Mutating a minibinder against a sugar transporter subunit

The starting design was a 73-residue helical minibinder, set against PTS sugar transporter subunit IIA from Desulfovibrionales. Every structure and binding outcome here was predicted by computer, not measured.

Target: MNLSEYTHKNQIIEELSARTKNEVLAELIKPLTEKYSFLNQKEVYDVLLTRENLGTTGIGDGVAIPHGKLEHLDQVLLVTARSSSGVDFAALDHKLVHIFFLVLAPEKSAGKHLKILAFISRMLQNQAFRDAYMRARDRDELWNLINKT

Starting binder: NELKELIKKMKKNPELVKMLVAIGAADEDDDGVTLEDLIRFAVRMNIEPEEFSISEEELDDLIEKARRRAAAQ

In silico complex, binder last:
Amino acid sequence: MNLSEYTHKNQIIEELSARTKNEVLAELIKPLTEKYSFLNQKEVYDVLLTRENLGTTGIGDGVAIPHGKLEHLDQVLLVTARSSSGVDFAALDHKLVHIFFLVLAPEKSAGKHLKILAFISRMLQNQAFRDAYMRARDRDELWNLINKT
Amino acid sequence: NELKELIKKMKKNPELVKMLVAIGAADEDDDGVTLEDLIRFAVRMNIEPEEFSISEEELDDLIEKARRRAAAQ
Repeated sequence: MNLSEYTHKNQIIEELSARTKNEVLAELIKPLTEKYSFLNQKEVYDVLLTRENLGTTGIGDGVAIPHGKLEHLDQVLLVTARSSSGVDFAALDHKLVHIFFLVLAPEKSAGKHLKILAFISRMLQNQAFRDAYMRARDRDELWNLINKT
Repeated sequence: NELKELIKKMKKNPELVKMLVAIGAADEDDDGVTLEDLIRFAVRMNIEPEEFSISEEELDDLIEKARRRAAAQ
């Protein structure tokens, strides 16, 4: 699987401004609403927050995979972002979250949606990958890291 | 061992198991995502079947793809 099929350099946030869980969800959406005029910030935010309220997507080891389904998509969209200081995202292991992968998928793509999430989850379990992600100096290095997987 | 424990948890949710098996068996693309990856993710995130519900039409399509893949072996 090649994650670069679902994202672009402009969908990489090399350093989040957000300091809270809700702020992160809102900030992760901005690259998408700037690129895709049909996306509505509040609609996407409400989808993500509703999913988070079912149970945190902070899966442990400093990573979170916020995700949701949206009716008006015809493809999967992916945003990745870093917080050097970390955010309290109510992660399962009670640690701060530094690495975020947002996944938005079409309503009728449950198989592909799950496969992408499972792939990202496996990739983020690799400590060498997490360390390389945190060492990346800029957006280009983050892009190259994602494109190698 | 670890996978066996995950499967035991999943057996309590047969609808989710059916969905994950169909997705894992149906894929003709070599995307490198295994049934094990799907199970590990589903358990780790405490996924409910409703969250990733497949339409009846989509499930039928996945089952047909899985049958074609098995017949091609």

The binder's Met19, Ile23, Val33, Leu38, Phe41 and Phe52 lay against the target helix running through His113, Leu114, Lys115 and Leu117. Around this hydrophobic core, binder Asp27 and Asp31 formed salt bridges with target Lys115, Asp37 with Arg122, and Glu51 with Arg51. Each trial mutated the incumbent, the best design so far, and was compared with it.

1. Predicted binding with I23F/F52N worsened sharply. Binder Ile23, in helix 2, had rested against target Gly111 and Lys115, while loop residue Phe52 covered His113, Leu114 and Leu117. The variant could not be placed reliably, perhaps because one contact gained bulk as the other turned polar.

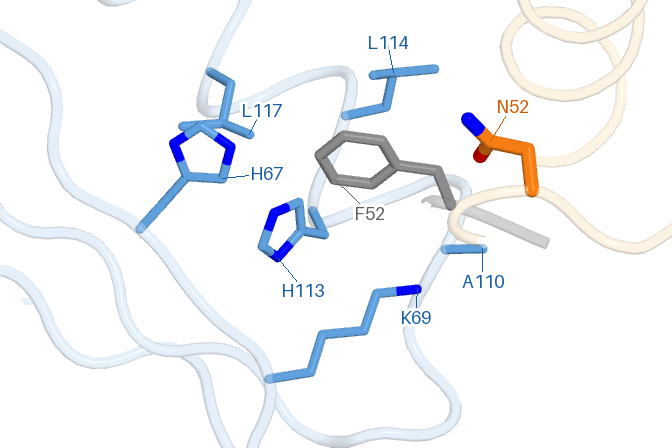
F52N near target His113, Leu114 and Leu117, with the old side chain gray, the new one orange and target residues blue. Each close-up shows one of several predicted models, with close polar atoms joined by dashes; a bond that most other predictions lack is treated as absent in the text.

2. Computed affinity following I23N/D31E/F52Y fell far below the incumbent's, and the pose was uncertain. The same two hydrophobic positions gained polar groups, which are costly to bury. Glutamate also lengthened the binder side chain that had touched target Met1 and paired with Lys115.

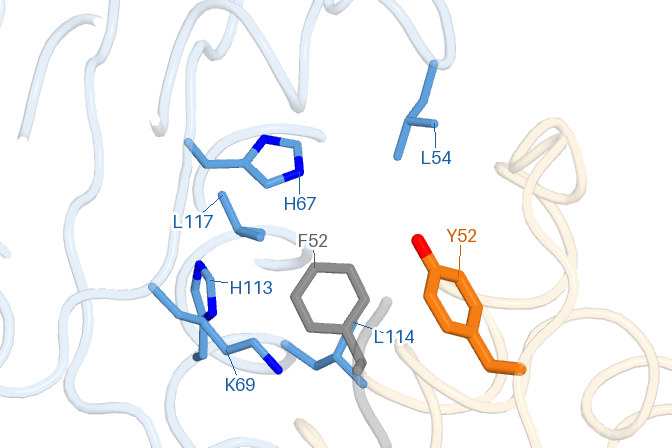
F52Y, laid onto the earlier pose, near target His113, Leu114 and Leu117.

3. When V33D/E51Q was introduced, the model gave much looser binding and no dependable pose. Binder Val33 had leaned on target Lys115 and Phe119, a poor setting for a charge if buried. Glutamine, meanwhile, could not keep Glu51's salt bridge to target Arg51.

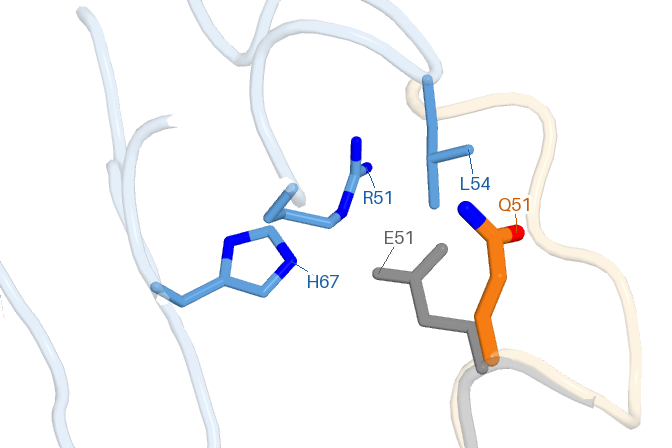
E51Q near target Arg51, Leu54 and His67.

4. As for I23Y/E51K/F52N, the binder was predicted to bind far worse. No trustworthy pose emerged, but lysine would have faced target Arg51 with a like charge, while two hydrophobic contacts were altered.

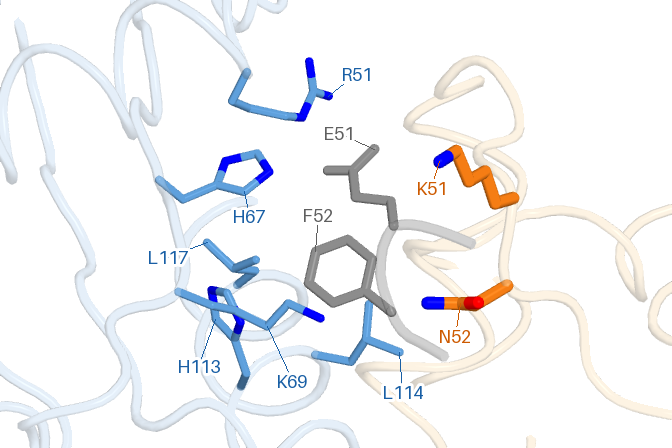
F52N and E51K, laid onto the earlier pose, near target Arg51, His113 and Leu114.

5. With M10L/F52V, the modelled binder appeared to bind more tightly and became the incumbent. Position 10, in helix 1, had no lasting target contact. Val52 only grazed target His113 and Leu114, yet binder Glu50, Glu51 and Ser53 gained backbone hydrogen bonds with Lys69, His113 and Ser109, respectively. The smaller side chain may have let the loop settle, outweighing lost bonds such as binder Asp27's salt bridge.

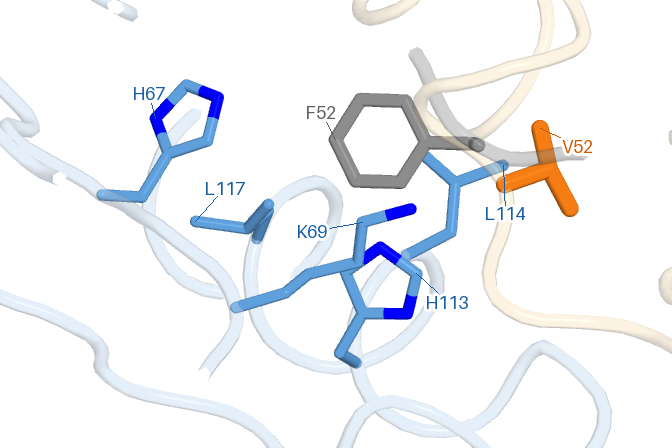
F52V near target His113, Leu114 and Leu117.

6. Predicted binding with E50L/E58L worsened greatly, leaving the pose unresolved. Binder Glu50 had made a backbone hydrogen bond to target Lys69, and Glu58, in helix 4, had touched Ala110. Removing two acids near a lysine-bearing surface may have weakened attraction.

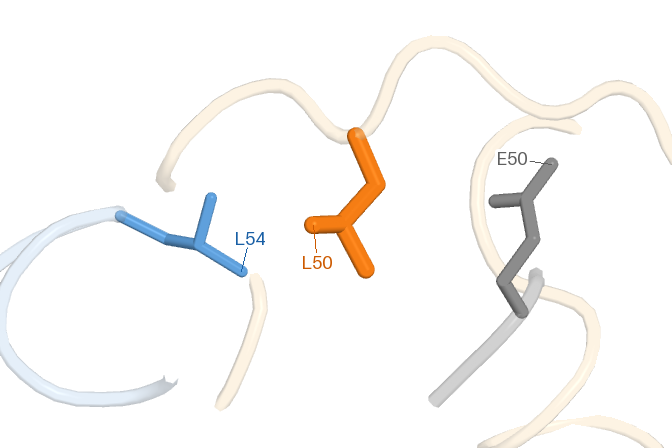
E50L, laid onto the earlier pose, near target Leu54.

7. Computed affinity following I7L/V21I/G24A increased, and all three were kept. None of these positions in helices 1 and 2 steadily touched the target. Alanine favors a helix more than glycine does, so the effect may have come through the fold. Binder Ser53 and Glu58 gained contact with target His113 and Lys108, respectively, while Glu51 lost its bond to His113.

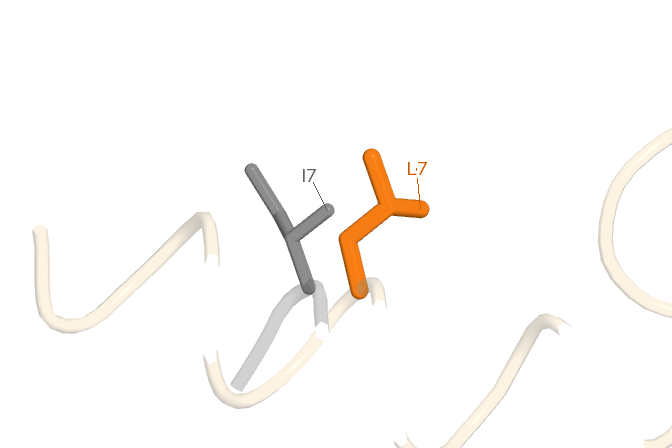
I7L, with no target residue close enough to be drawn.

8. Introducing A26S/V52L/S53G gave looser predicted binding. Binder Ser53 had hydrogen-bonded to target Pro106, Ser109, Ala110 and His113, whereas glycine bonded only to Lys69. Leu52 reached Leu114 and made backbone bonds to Lys69 and His113, but binder Glu50 lost its bond to Lys69. Position 26 stayed clear of the target.

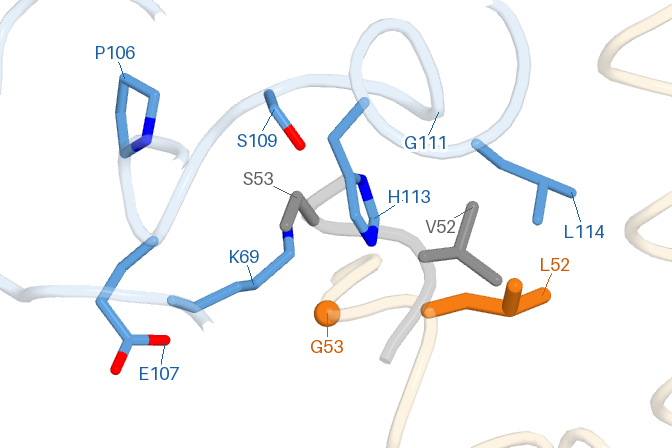
S53G and V52L near target Lys69, Ser109, His113 and Leu114.

9. As for I47V/S55H, the binder ended up binding worse in the model. These loop positions had touched target Leu114 and Lys108, respectively, and neither replacement held that contact. Valine was perhaps too short to reach. Binder Ser53 also lost bonds to Pro106 and Ser109.

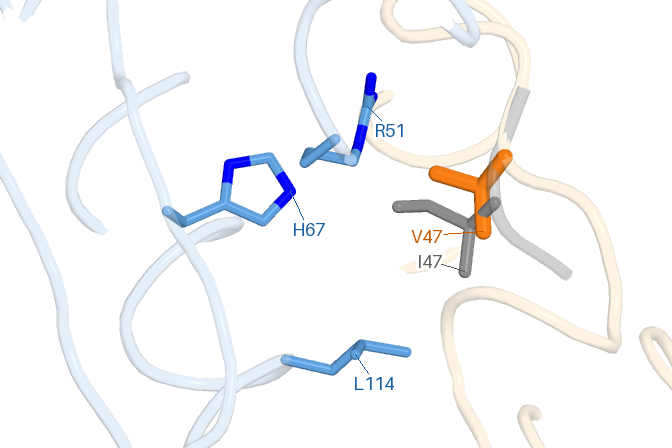
I47V near target Arg51, His67 and Leu114.

10. With D37I/E50K/I54V, the binder was predicted to bind less tightly. Ile37, in helix 3, touched target Ala118 and Arg122 but could not replace aspartate's salt bridge. Lys50 lost the bond to target Lys69, possibly through repulsion, and the shorter Val54 gave up Ala110.

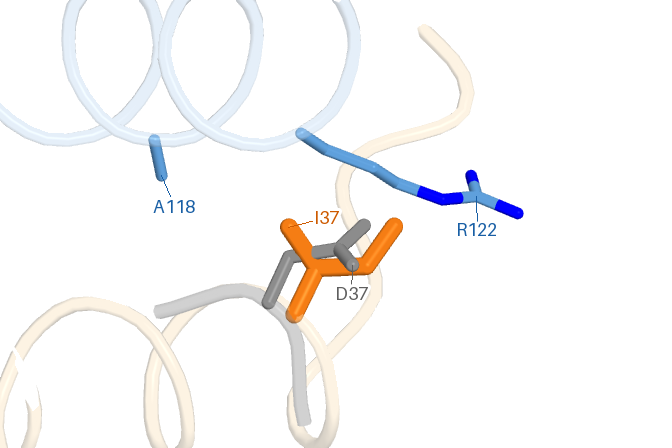
D37I beside target Ala118 and Arg122.

11. Predicted binding with L7I/A24G/V52F, three reversions, worsened. Positions 7 and 24 remained off the interface. Phe52 again covered target His113, Leu114 and Leu117, but binder Met45 and Glu50 lost backbone bonds to Arg51 and Lys69. The ring may have gained contact at its neighbors' expense.

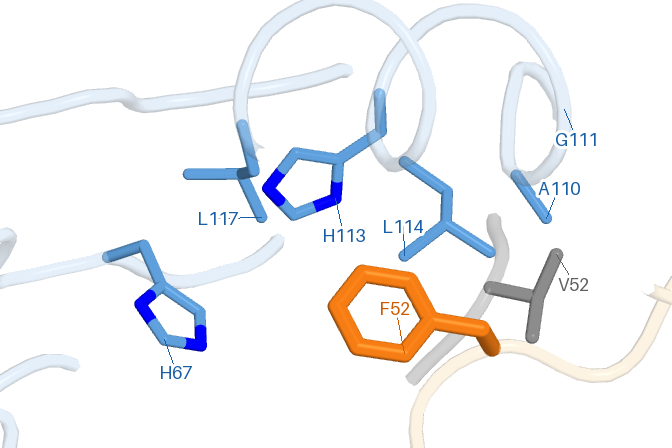
V52F near target His113, Leu114 and Leu117.

12. Computed affinity following E28G/M45R/E51A decreased steeply. Binder Arg45 kept methionine's contacts with target Thr57 and Ile59 and bonded to Thr56's backbone, but brought positive charge close to Arg51. Alanine simultaneously removed the salt bridge to that arginine, a likely double penalty. Position 28 brushed Lys115 before and after.

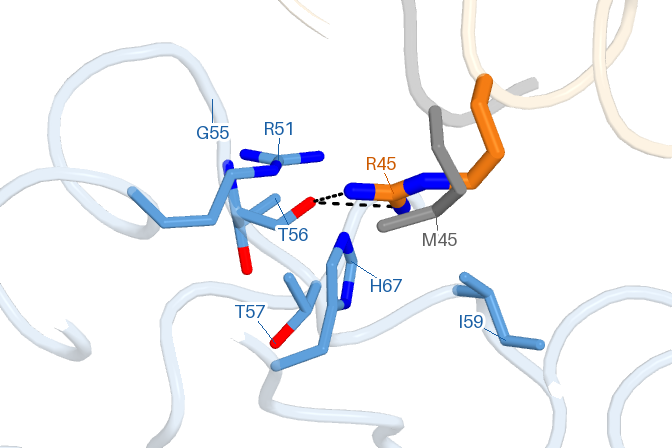
M45R near target Arg51, Thr56, Thr57 and Ile59.

13. When V43A/S53G was introduced, predicted binding stayed about level, and the incumbent remained. Position 43 made no lasting target contact. Gly53 again traded serine's network for a backbone bond to target Lys69. The network therefore seemed dispensable, hinting that A26S or V52L drove the loss in trial 8.

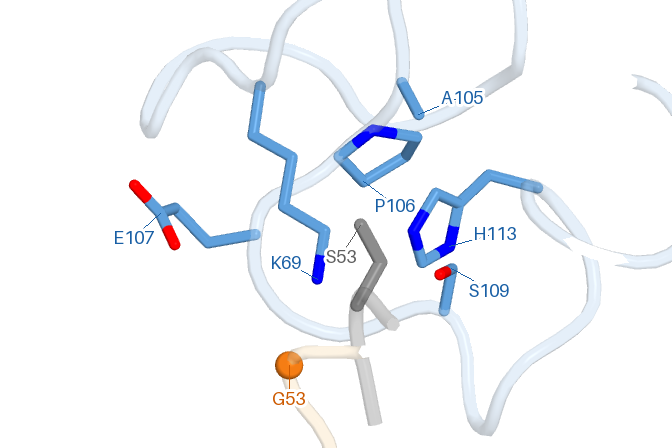
S53G near target Lys69, Pro106, Ser109 and His113.

14. As for G32Q/S53K/I54G, the binder was expected to bind worse. Gln32 preserved the backbone bond to target Arg122. Lys53 and Gly54, however, only skimmed the surface around Ala110, so the loop lost both serine's hydrogen bonds and isoleucine's hydrophobic contact.

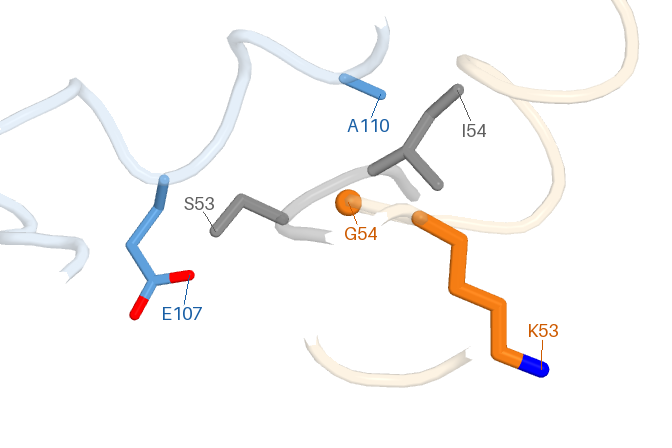
S53K and I54G near target Glu107 and Ala110, with the old binder laid onto the new pose.

15. With E15R/I39A/S55T, the modelled binder appeared to bind more tightly and took over as incumbent. Only position 55 steadily touched the target, with threonine keeping serine's contact with Lys108. Binder Glu51 and Val52 gained backbone bonds to His113 and Lys69, respectively, and Val52 settled against His113. The contacts did not reveal which mutation was responsible.

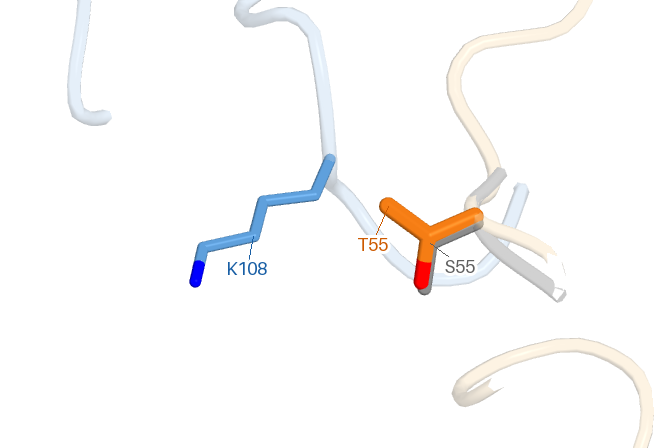
S55T beside target Lys108.

16. Predicted binding with I47Y/E51Q/E58D worsened greatly. Binder Tyr47 gained a hydrogen bond to target His67 and touched Leu114, but Gln51 abandoned Arg51 for target Leu54. Asp58, one carbon shorter than glutamate, no longer reached Lys108 or Ala110. Those losses probably outweighed the gains.

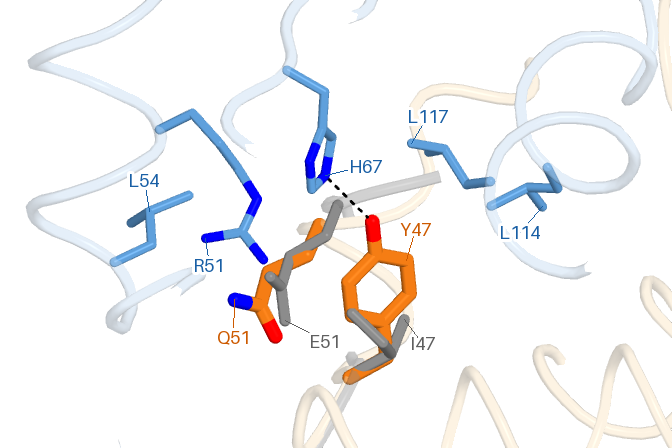
E51Q and I47Y near target Arg51, Leu54, His67 and Leu114, with the old binder laid onto the new pose.

17. Computed affinity following L38I/E51W decreased sharply. Binder Ile38 kept leucine's contact with target Leu114 but lost Lys115. Trp51 spread across His67, Lys69, His113 and Leu117, yet the salt bridge vanished and binder Val52 lost its hold on His113 and Leu114. Extra surface apparently could not compensate.

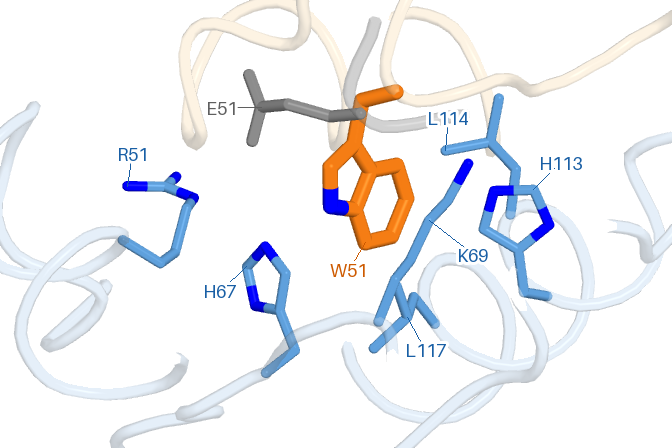
E51W near target Arg51, His67, Lys69, His113 and Leu117.

18. Introducing K18R/A39I/V52F gave much looser predicted binding. Positions 18 and 39 lay off the interface. Phe52 added contact with target Leu117, but binder Glu50, Glu51 and Ser53 lost bonds to Lys69, His113 and Pro106, again suggesting that the ring unsettled the loop.

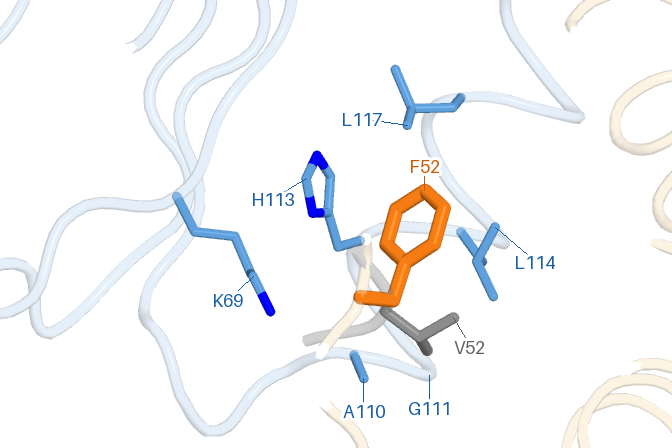
V52F near target Lys69, His113, Leu114 and Leu117.

19. As for I23G/L38I/I54Y, the binder ended up binding far worse in the model. Gly23 was left only faintly touching target Gly111 and Lys115, and may have loosened helix 2. Tyr54 weakened the Ala110 contact. Ile38 added Ala118, but binder Glu51 and Val52 lost their backbone bonds to the target.

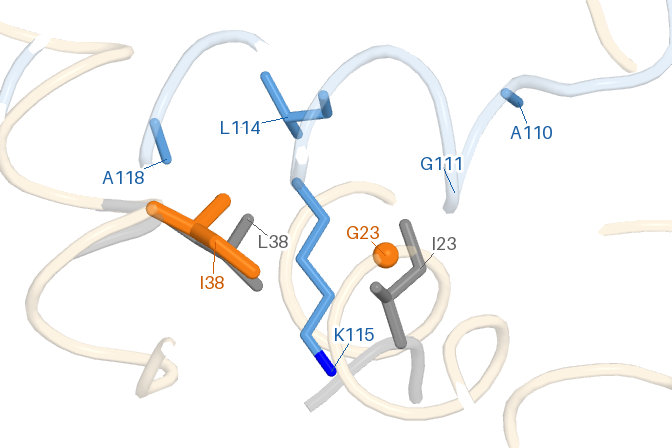
L38I and I23G near target Gly111, Leu114, Lys115 and Ala118.

The best design came from trial 15 and carried I7L/M10L/E15R/V21I/G24A/I39A/F52V/S55T. It was predicted to bind far better than the start, with a confidently modelled interface.

Final binder: NELKELLKKLKKNPRLVKMLIAIAAADEDDDGVTLEDLARFAVRMNIEPEEVSITEEELDDLIEKARRRAAAQ

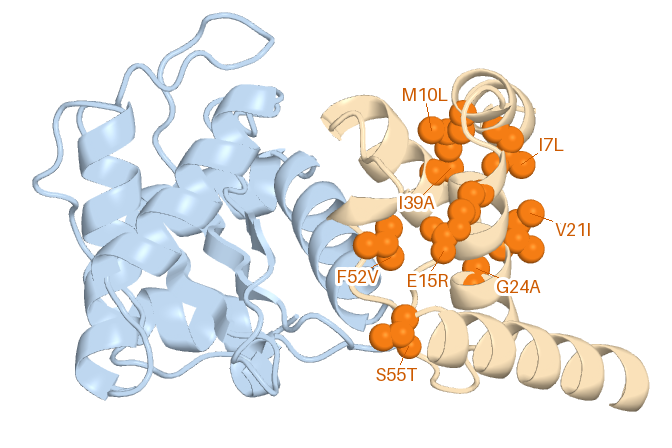
The final complex, with the target pale blue, the binder pale orange and side chains that differ from the start as orange spheres.

Mutations always came in groups, so lessons about single positions remain inferences. The predictions favored a hydrophobic core of binder Ile23, Val33, Leu38 and Phe41 against the target helix around Leu114 and Lys115, with Met45 on target Thr57 and Ile59. They also favored acids facing the target's basic residues: Asp27 and Asp31 at Lys115, Asp37 at Arg122, and especially Glu51 at Arg51. Every variant that replaced binder Glu51 or Ile23 was predicted to bind far worse.

Along target Lys69 and Pro106 to His113, the model preferred a close-fitting binder loop rich in backbone hydrogen bonds, with Glu50, a compact Val52, a small residue at 53, Ile54 and Thr55, followed by the long side chain of Glu58. The predictions argued against positive charge near target Arg51, polar groups in the core, and large rings that add contact while disturbing this loop.